# Antibody Fv variants against a PepSY domain-containing protein

The binder covers a surface of the PepSY domain-containing protein that runs from a loop and a nonpolar helical patch onto a set of strands rich in acidic side chains. All structures here, and all judgments of whether an edit strengthens, weakens or preserves binding, are computed rather than measured.

Target sequence: MKKLTALFAATAIALTAGLAQARDLGPDEALKLRDAGTIKSFEELNKNAIAKHPGSSVHDTELEEEYGRYIYQVELRDPQGVKWDLELDAATGAVLKDHQDD

Starting Fv: VH: EVQLVESGGGLVQPGGSLRLSCAASGFPVGLYNINWVRQAPGKGLEWVGEIRSIFAGGTTHYAESVKGRFTISRDDSKNSLYLQMNSLKTEDTAVYYCARFAYVRDSNNRLSNEMDPWGQGTTVTVSS VL: DIVMTQTPLSLSVTPGQPASISCKSSQSLLGFRGVIRMNWVLQKPGQSPQRLIYEASNRASGVPDRFSGSGSGTDFTLKISRVEAEDVGVYYCMQTVSLTTFGQGTKLEIK

Backbone model:
């Protein structure tokens, strides 16, 4: 968390909105975004990801923020052990990318 | 200060059961992947299993050597997790640790992981 | 299952001399989003394990700069530039790409 963000939330938002930034969000930040309604629940995001590859389990997840957008990154393992990397729009739950990982 | 404390170890006969506890302080246990790791006398570290964070749906995974006999659970209201060990064998004799996968940021501002903290361990002896 | 193989399994070093430990994995440890999922862990005598190196090459907080890690893919190395008495213990490499597995451990002793 940036000091300016804590004291000047509106100002900090305007500053970050003016810059191209990509960062991975920690668990406390991710919970705050979910609780604020900014992103969908993790259960819904995981369900949407698994629907693309039924029977898969969620192996790894990360929430990324880039220029005020939230991208949910998910690695799935299907029943054959094949790895699938997905990106979802965390605000809408829409699948943006889906590709087989080596 | 973040801390994990294991308890519940003891002497048990083969075929018996034992339940270990891992109490977390300084962090919410459900936000992290938490692992059980054991160390038999004079041997190296052996991963036993994990319970994943709520972000990954709280799923559990086990080493082949304990699958079907051991169960990991979490109680968020007590900020604790448990290892239920059934059908114990003499080869299950070990010091049992719980350990958290903590997040650290690398130089590219990406999240990476390290195992920290580790508990002090609790000893399980399976003997006739 | 990803197998982690350490060499040597035991190392006896004169204080002030360098030490080197190799860890080889049966599969690439390049993980989700390009992060190398390989760590080094140290267990000092009579103590619980403790973090040492994350992401193959980054020292954990409080780890002296005489420790360095390197490698990628399947081949990794931990080096101690000048071994000190407090460095005795067992060093483990650990992968977290697919579940978690440890190497056999390398016992470092002072001769």
């Amino acid at each position: 968390m940036k000091k300016l963000t804590a004291l000047f939330a509106a100002t900090a938002i305007a500053l970050t909105a003016g810059l191209a930034q990509a960062r991975d969000l920690g668990p406390d930040e991710a919970l705050k975004l979910r609780d604020a309604g900014t992103i969908k629940s993790f259960e819904e995001l995981n369900k949407n990801a698994i629907a693309k590859h039924p029977g898969s389990s969620v192996h790894d997840t990360e929430l990324e923020e880039e220029y005020g957008r939230y991208i949910y990154q998910v690695e799935l393992r299907d029943p054959q052990g094949v790895k699938w990397d997905l990106e979802l729009d965390a605000a809408t739950g829409a699948v943006l990318k889906d590709h087989q990982d080596d | 200060e973040v801390q994990l404390v294991e308890s519940g170890g003891g002497l048990v006969q083969p075929g018996g059961s034992l339940r270990l506890s891992c109490a977390a302080s300084g962090f919410p246990v459900g936000l992290y992947n938490i692992n059980w790791v054991r160390q038999a006398p004079g041997k190296g570290l052996e991963w036993v299993g994990e319970i994943r964070s709520i972000f990954a749906g709280g799923t559990t995974h086990y080493a082949e050597s304990v699958k079907g006999r051991f169960t990991i659970s979490r109680d968020d209201s007590k900020n604790s997790l448990y290892l239920q060990m059934n059908s114990l064998k003499t080869e299950d004799t070990a010091v049992y640790y719980c350990a958290r996968f903590a997040y650290v940021r690398d130089s590219n501002n990406r999240l990476s992981n390290e195992m920290d903290p580790w508990g002090q361990g609790t000893t399980v002896t399976v003997s006739s | 299952d990803i197998v982690m193989t350490q060499t040597p399994l035991s190392l006896s070093v004169t204080p002030g001399q360098p030490a080197s430990i190799s860890c080889k994995s049966s599969q690439s440890l390049l993980g989700f989003r390009g992060v190398i999922r390989m760590n080094w862990v140290l267990q000092k005598p009579g103590q619980s394990p403790q973090r040492l190196i994350y992401e193959a090459s980054n020292r954990a907080s409080g780890v002296p700069d005489r420790f360095s890690g390197s490698g990628s893919g399947t081949d990794f190395t931990l080096k101690i530039s000048r071994v000190e008495a407090e460095d005795v213990g067992v060093y483990y490499c650990m992968q977290t790409v697919s579940l978690t597995t440890f190497g056999q451990g390398t016992k470092l002793e002072i001769k």

Numbering is sequential along each chain and follows no antibody scheme. Binder residues are marked heavy or light, and residues without a chain name belong to the target. Each mutant is compared with the parent sequence, meaning the best design up to that point.

In the starting model, heavy F55 lies against P27, A30, L31 and F42 of the target's helices, while CDR-H3 meets the loop around D24. Light F32 rests on the strands, and light R33 and light R37 pair with nearby carboxylates.

## Heavy G57D

Heavy G57D has no appreciable predicted effect on binding. The CDR-H2 glycine only grazes N46 on a target helix, whereas aspartate forms a hydrogen bond with it. That bond may simply offset the cost of taking water away from a carboxylate. The parent sequence is unchanged.

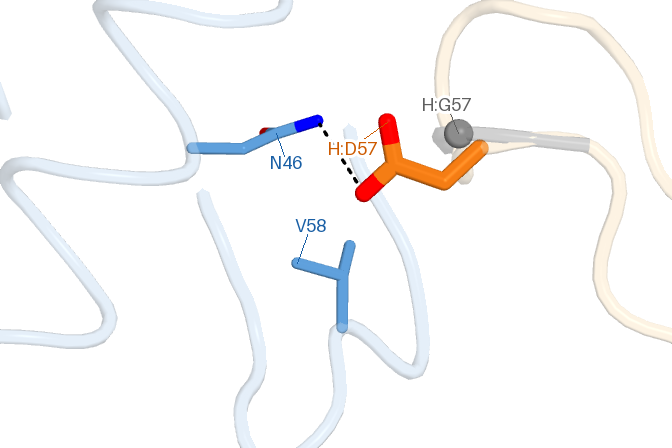
Heavy G57D, with the old residue in gray, the new side chain in orange and target N46 and V58 in blue. Each close-up shows one of several predicted models, with close polar atoms joined by dashes; only those that persist from model to model count as bonds in the text.

## Light F32E

Consider light F32E: relative to the parent sequence, predicted affinity is greatly lowered. In CDR-L1, the phenylalanine spreads across D60, T61, E62, Q73, V74, E75 and D85. The glutamate mutant cannot be placed reliably on the target, so its contacts are unknown. Losing the ring and bringing a negative charge toward four acidic residues are both plausible causes. The edit is dropped.

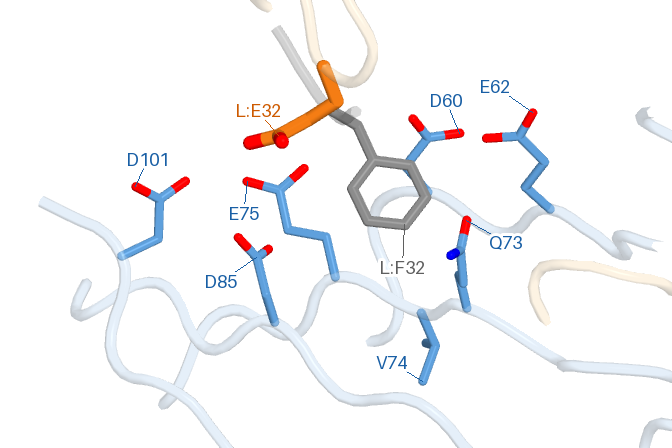
Light F32E with target D60, E62, Q73, V74, E75 and D85.

## Light F32L

Light F32L appears highly detrimental to predicted binding. The ring's broad contact with the strands gives way to a model too uncertain to interpret. Leucine is nonpolar and adds no charge, so the result suggests that hydrophobicity alone is insufficient and that the site prefers a large, flat side chain. Phenylalanine stays.

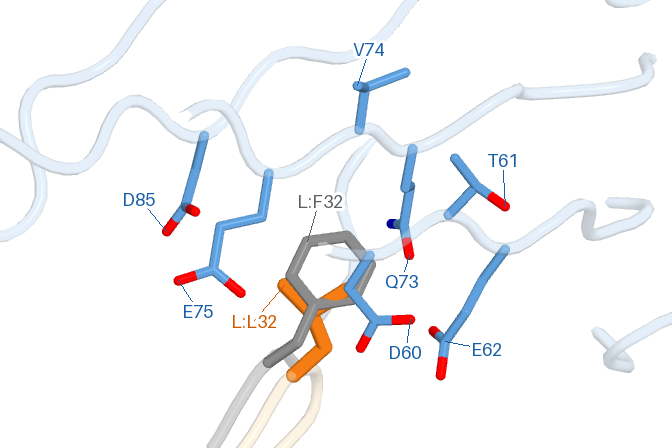
Light F32L with target strand residues including T61, E62, Q73 and V74.

## Light F32V and light R33Y

The mutant carrying light F32V and light R33Y is predicted to be a far weaker binder than the parent sequence. Next to the phenylalanine, light R33 normally forms salt bridges with D24, E62 and E64 and leans on Q73. No dependable arrangement emerges for the mutant. It lacks both the original ring and a positive charge, and their shares of the loss cannot be separated. Neither edit is kept.

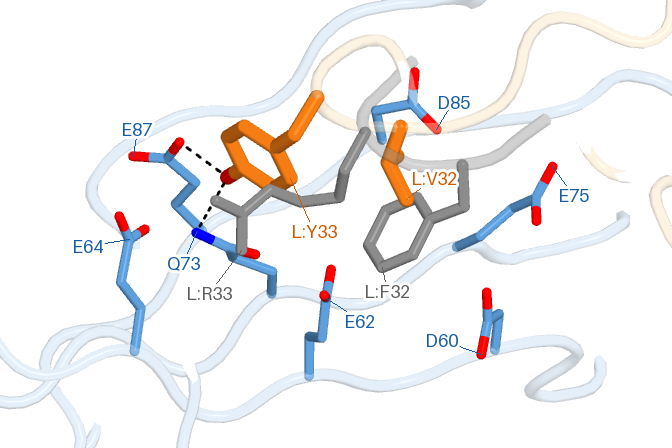
Light F32V and light R33Y with target D60, E62, E64, Q73, E75 and D85.

## Light V97R

For light V97R, the prediction is essentially no change in binding. The CDR-L3 valine makes a backbone hydrogen bond to R77. Arginine instead forms salt bridges with E75 and D101 and lies against K83, but its charge also comes close to the positive charges of R77 and K83. Attraction and repulsion probably cancel on this mixed patch, and valine is retained.

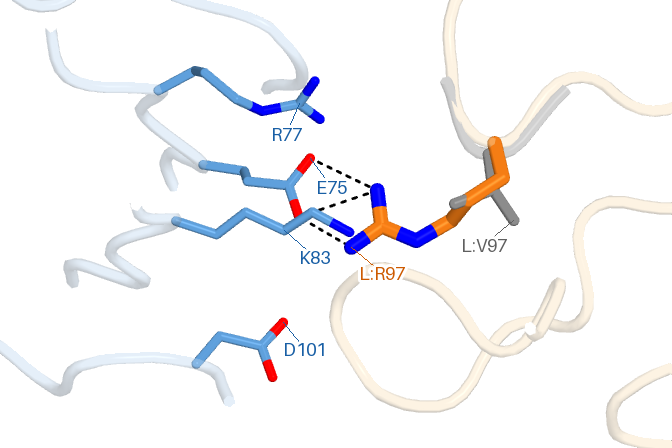
Light V97R with target E75, R77, K83 and D101.

## Heavy N113R and light S98D

Consider heavy N113R together with light S98D: computed affinity rises far above that of the parent sequence. Heavy N113 in CDR-H3 has no lasting contact with the target, and light S98 in CDR-L3 only brushes H59 and R77. In the mutant, heavy R113 forms a salt bridge with D60, and light D98 forms one with R77.

Other contacts appear too. Heavy N109 settles against R23 and makes a backbone-to-backbone hydrogen bond with D24, and light R33 lies against E62. Giving two charged target residues opposite partners is a likely source of the gain, though neither edit is tested alone. Both enter the parent sequence.

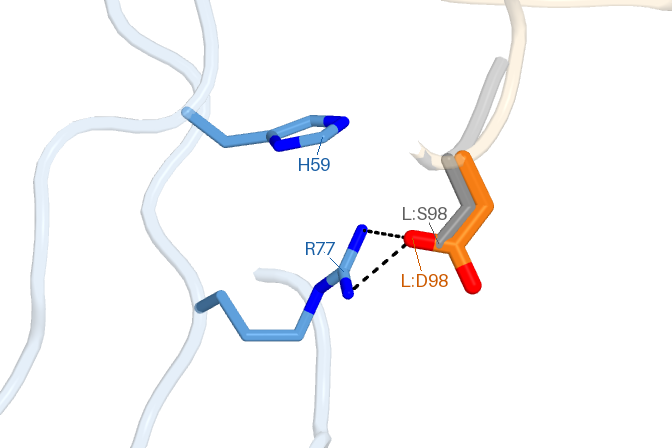
Light S98D with target H59 and R77.

## Heavy Y103S and heavy R105Y

Heavy Y103S with heavy R105Y appears detrimental to modelled binding. In CDR-H3, heavy Y103 rests on P27, which the smaller serine scarcely reaches. Heavy R105 hydrogen-bonds to the D24 backbone despite sitting near the like charge of R23, and its tyrosine replacement bonds to the G26 backbone instead.

Heavy R113 gains a salt bridge with D24, but heavy N109 loses its contacts with R23 and D24, and heavy L111 loses its backbone bond to D24. A looser hold on the loop and less cover over P27 could both contribute. The pair is not carried forward.

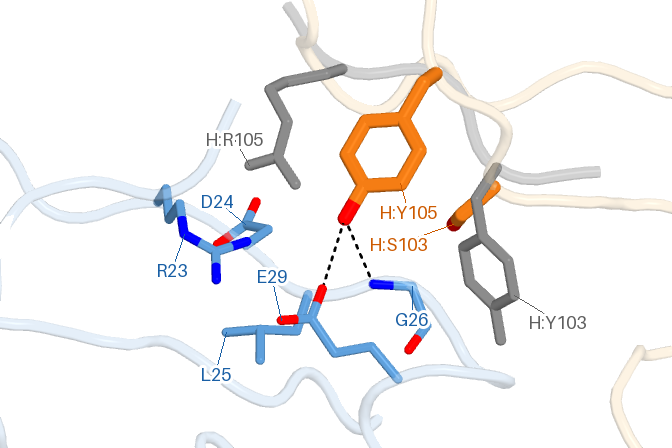
Heavy Y103S and heavy R105Y, with the old binder laid onto the new pose, beside target R23, D24, L25, G26 and E29.

## Heavy F55Y and heavy R105G

Set against the parent sequence, the mutant with heavy F55Y and heavy R105G is a weaker predicted binder. In CDR-H2, tyrosine preserves the phenylalanine's contacts with P27, A30 and F42 and its backbone bonds to N46 and Y72. It adds a hydrogen bond to the P27 backbone but loses contact with target L31. Glycine at heavy 105 gives up the bond to D24 and makes no stable contact.

The cost could come from a hydroxyl in a nonpolar patch, a more flexible CDR-H3, or both. The parent sequence stands.

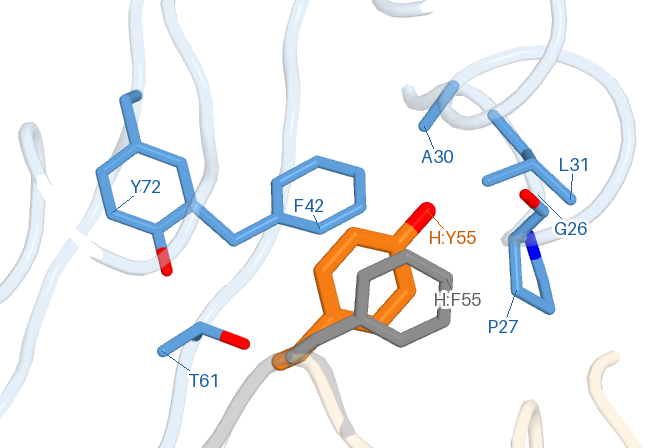
Heavy F55Y with target P27, A30, L31, F42 and Y72.

## Heavy R52K

Heavy R52K is predicted to be favorable for binding. In the parent sequence, this CDR-H2 arginine lies against H59 and hydrogen-bonds to its side chain, as well as to the backbones of V58 and H59. Lysine keeps the bond to the H59 backbone and adds nothing new, so the contacts do not explain the improvement. The edit is carried forward.

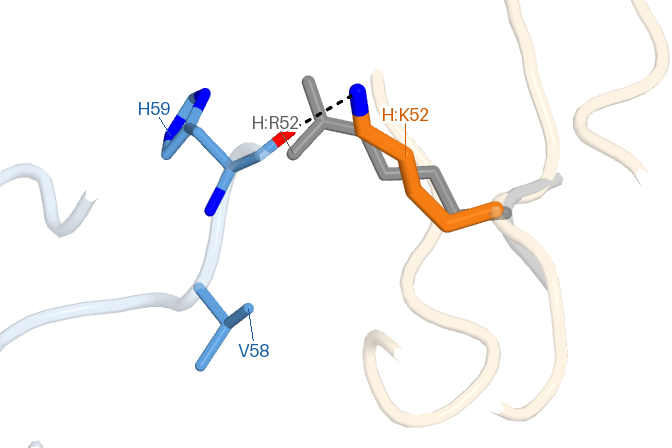
Heavy R52K with target V58 and H59.

## Light V35R

Consider light V35R: relative to the parent sequence, expected affinity is raised. The CDR-L1 valine makes no consistent contact, whereas the longer arginine forms salt bridges with D24 in the loop and E62 on a strand. Around E62 the partners shift, with light F32 gaining a contact, light R37 gaining a salt bridge and heavy R113 losing one. This acidic cluster seems able to use another positive charge. Light R35 joins the parent sequence.

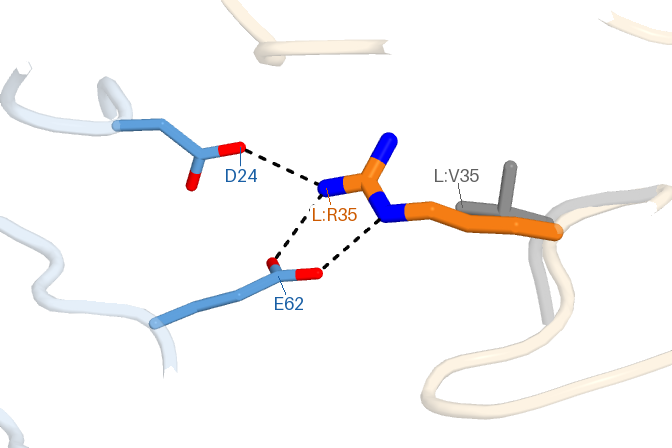
Light V35R with target D24 and E62.

## Heavy S112L

Heavy S112L appears inconsequential for predicted binding. Neither serine nor leucine at this CDR-H3 position stays in touch with the target. Nearby, salt bridges form from heavy R105 to E29 and from heavy R113 to E62, while the one from heavy R110 to D24 disappears, with no evident net benefit. Serine remains.

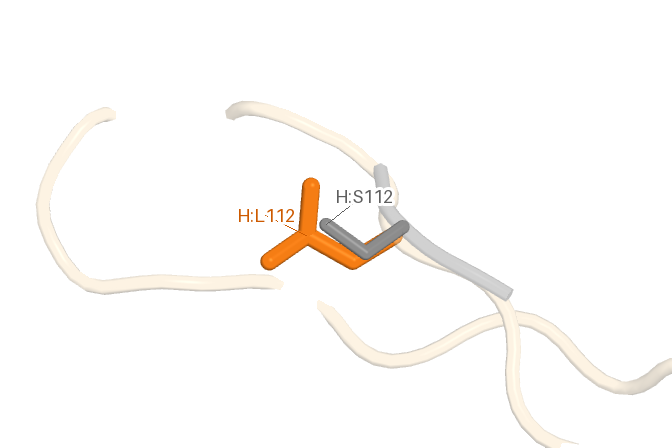
Heavy S112L, with no target residue near enough to draw.

## Light R35K

The light R35K mutant is modelled as roughly equivalent to the parent sequence in binding. Lysine makes the same salt bridges with D24 and E62 as arginine, which suggests that a positive charge on a long side chain matters more than the shape of the charged group. The parent sequence keeps arginine.

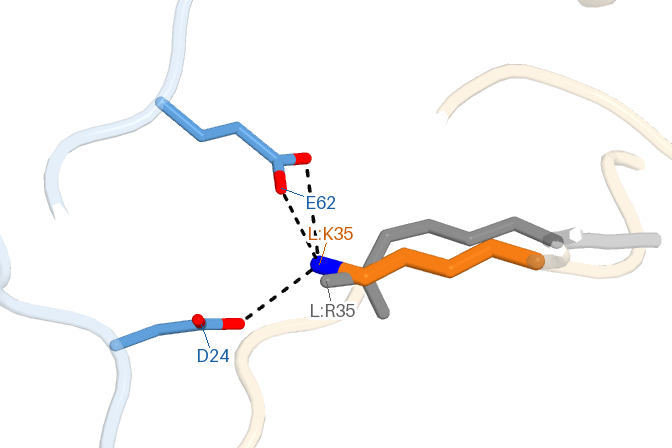
Light R35K with target D24 and E62.

## Light F32Q and light R33T

Light F32Q with light R33T is strongly unfavorable for computed binding. Of the ring's contacts across the strands, glutamine retains only D85. Threonine forms none of the arginine's salt bridges and merely skims E62, E64 and Q73.

The heavy chain picks up contacts, with heavy A56 against V58, heavy T59 bonded to the V58 backbone and heavy H61 bonded to H59. These apparently cannot replace the packing and charge pairing lost from CDR-L1. Both edits are dropped.

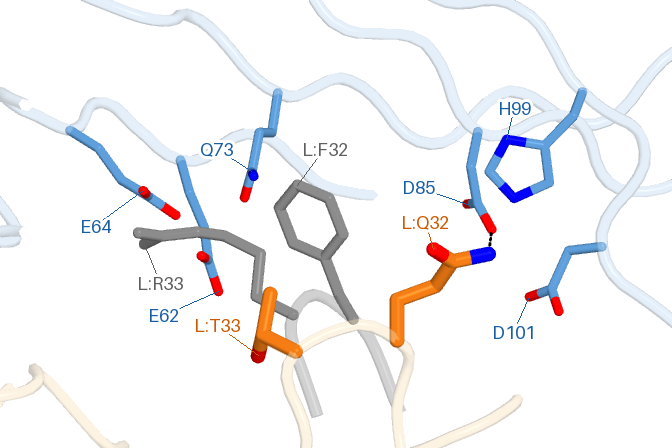
Light F32Q and light R33T, with the old binder laid onto the new pose, beside target E62, E64, Q73 and D85.

## Heavy A56S and light F32H

Consider heavy A56S with light F32H: predicted affinity falls below that of the parent sequence. At heavy 56 in CDR-H2, both alanine and serine make only glancing contact with N46, V58 and T61, and serine also brushes D60. Histidine at light 32 hydrogen-bonds to Q73 but keeps only D85 among the phenylalanine's packing partners.

Elsewhere, heavy H61 comes to rest on H59 and heavy L111 on L25. The reduced footprint of the smaller, more polar ring is a plausible cause of the decline, although the serine's part is not isolated. Neither edit is retained.

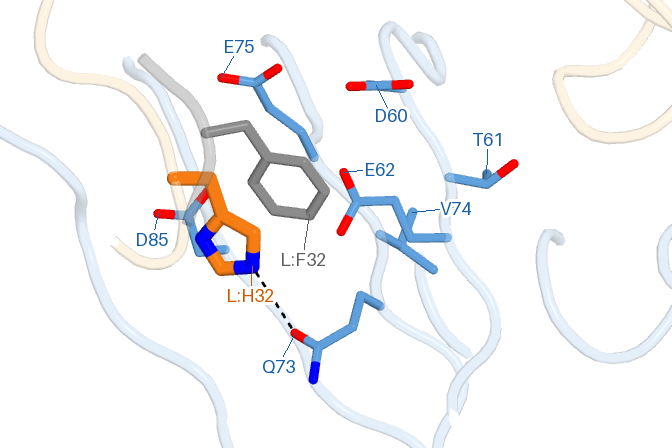
Light F32H with target D60, E62, Q73, V74, E75 and D85.

## Heavy F55Y and light R35Y

Heavy F55Y with light R35Y appears severely detrimental to modelled binding. Heavy Y55 keeps the backbone bonds and the contacts with A30 and F42, but leaves target P27 and L31, lying against Y72 and bonding to the L63 backbone. Light Y35 rests on E62 and offers D24 and E62 hydrogen bonds in place of salt bridges.

Heavy N109 also loses R23 and D24, and heavy R110 loses its salt bridge with D24. Poorer charge pairing and an altered fit on the helices may both matter. The parent sequence is unchanged.

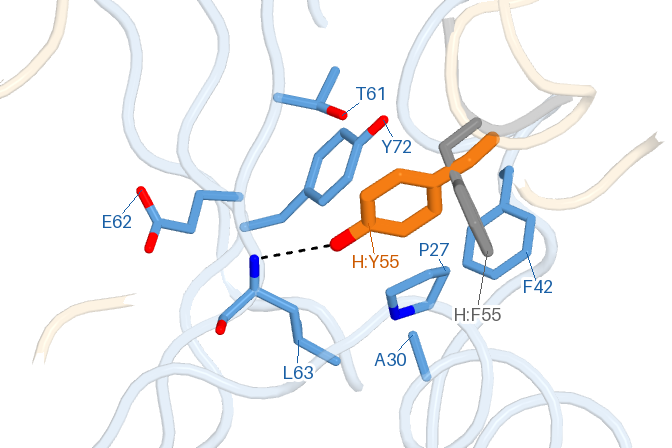
Heavy F55Y with target P27, A30, F42, L63 and Y72.

## Heavy R113K

Compared with the parent sequence, heavy R113K is predicted to bind about equally well. Both side chains reach from CDR-H3 to form a salt bridge with D60, so either positive group seems to serve. Arginine stays.

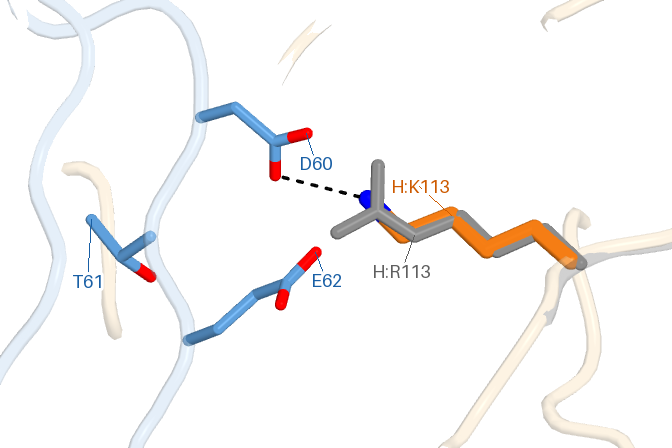
Heavy R113K with target D60, T61 and E62.

## Light D98W

Light D98W has little or no effect on expected binding. Tryptophan trades the aspartate's salt bridge with R77 for packing against H59 and R77. Heavy K52 gains a hydrogen bond to H59 and heavy R113 gains one to the T61 backbone, while light R37 loses its salt bridge with E62. The new contacts may compensate for the lost charge pairs. Aspartate is retained.

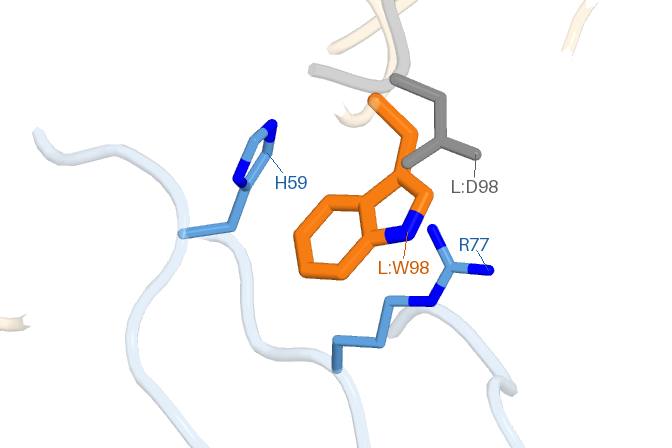
Light D98W with target H59 and R77.

## Heavy R52K, heavy N113R, light V35R and light S98D

The best design of the series combines these four edits. It is predicted to bind far better than the starting Fv, and its interface is modelled with confidence.

Final Fv: VH: EVQLVESGGGLVQPGGSLRLSCAASGFPVGLYNINWVRQAPGKGLEWVGEIKSIFAGGTTHYAESVKGRFTISRDDSKNSLYLQMNSLKTEDTAVYYCARFAYVRDSNNRLSREMDPWGQGTTVTVSS VL: DIVMTQTPLSLSVTPGQPASISCKSSQSLLGFRGRIRMNWVLQKPGQSPQRLIYEASNRASGVPDRFSGSGSGTDFTLKISRVEAEDVGVYYCMQTVDLTTFGQGTKLEIK

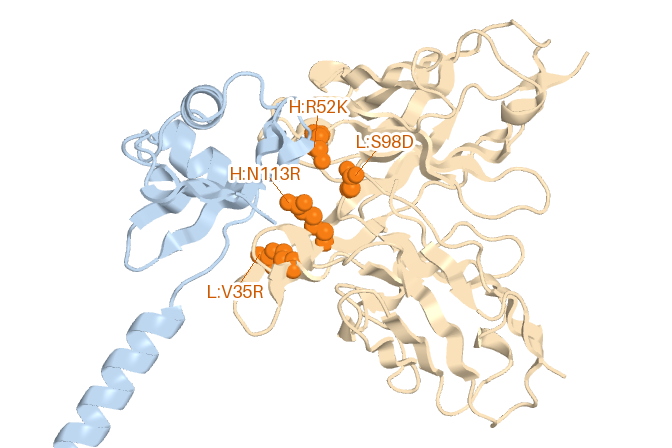
The whole final complex, with the target in pale blue, the binder in pale orange and the side chains that differ from the start as orange spheres.

## What this target wants from a binder

The predictions favor two aromatic contacts supported by positive charge. Phenylalanine at light 32, spread over the strands, has the clearest support, since every mutant that replaces it fares worse. Heavy F55 covers the nonpolar helical patch, with heavy L31, heavy Y32 and heavy Y103 also meeting P27. The case for keeping heavy F55, heavy Y103 and heavy R105 rests on paired edits and is less certain.

Around D24, D60, E62 and E64, the favored designs carry long basic side chains at light 33, 35 and 37 and heavy 110 and 113. Lysine does about as well as arginine at light 35 and heavy 113, and better at heavy 52 beside H59. Opposite R77, light 98 accepts either aspartate or tryptophan. Extra contacts from heavy 57 or light 97, and extra bulk at heavy 112, bring no predicted gain.

The predictions argue against smaller, polar or acidic replacements for light F32. They also disfavor combinations that remove positive charge from CDR-L1, add a hydroxyl at heavy 55, or break the backbone hydrogen bonds between CDR-H3 and D24.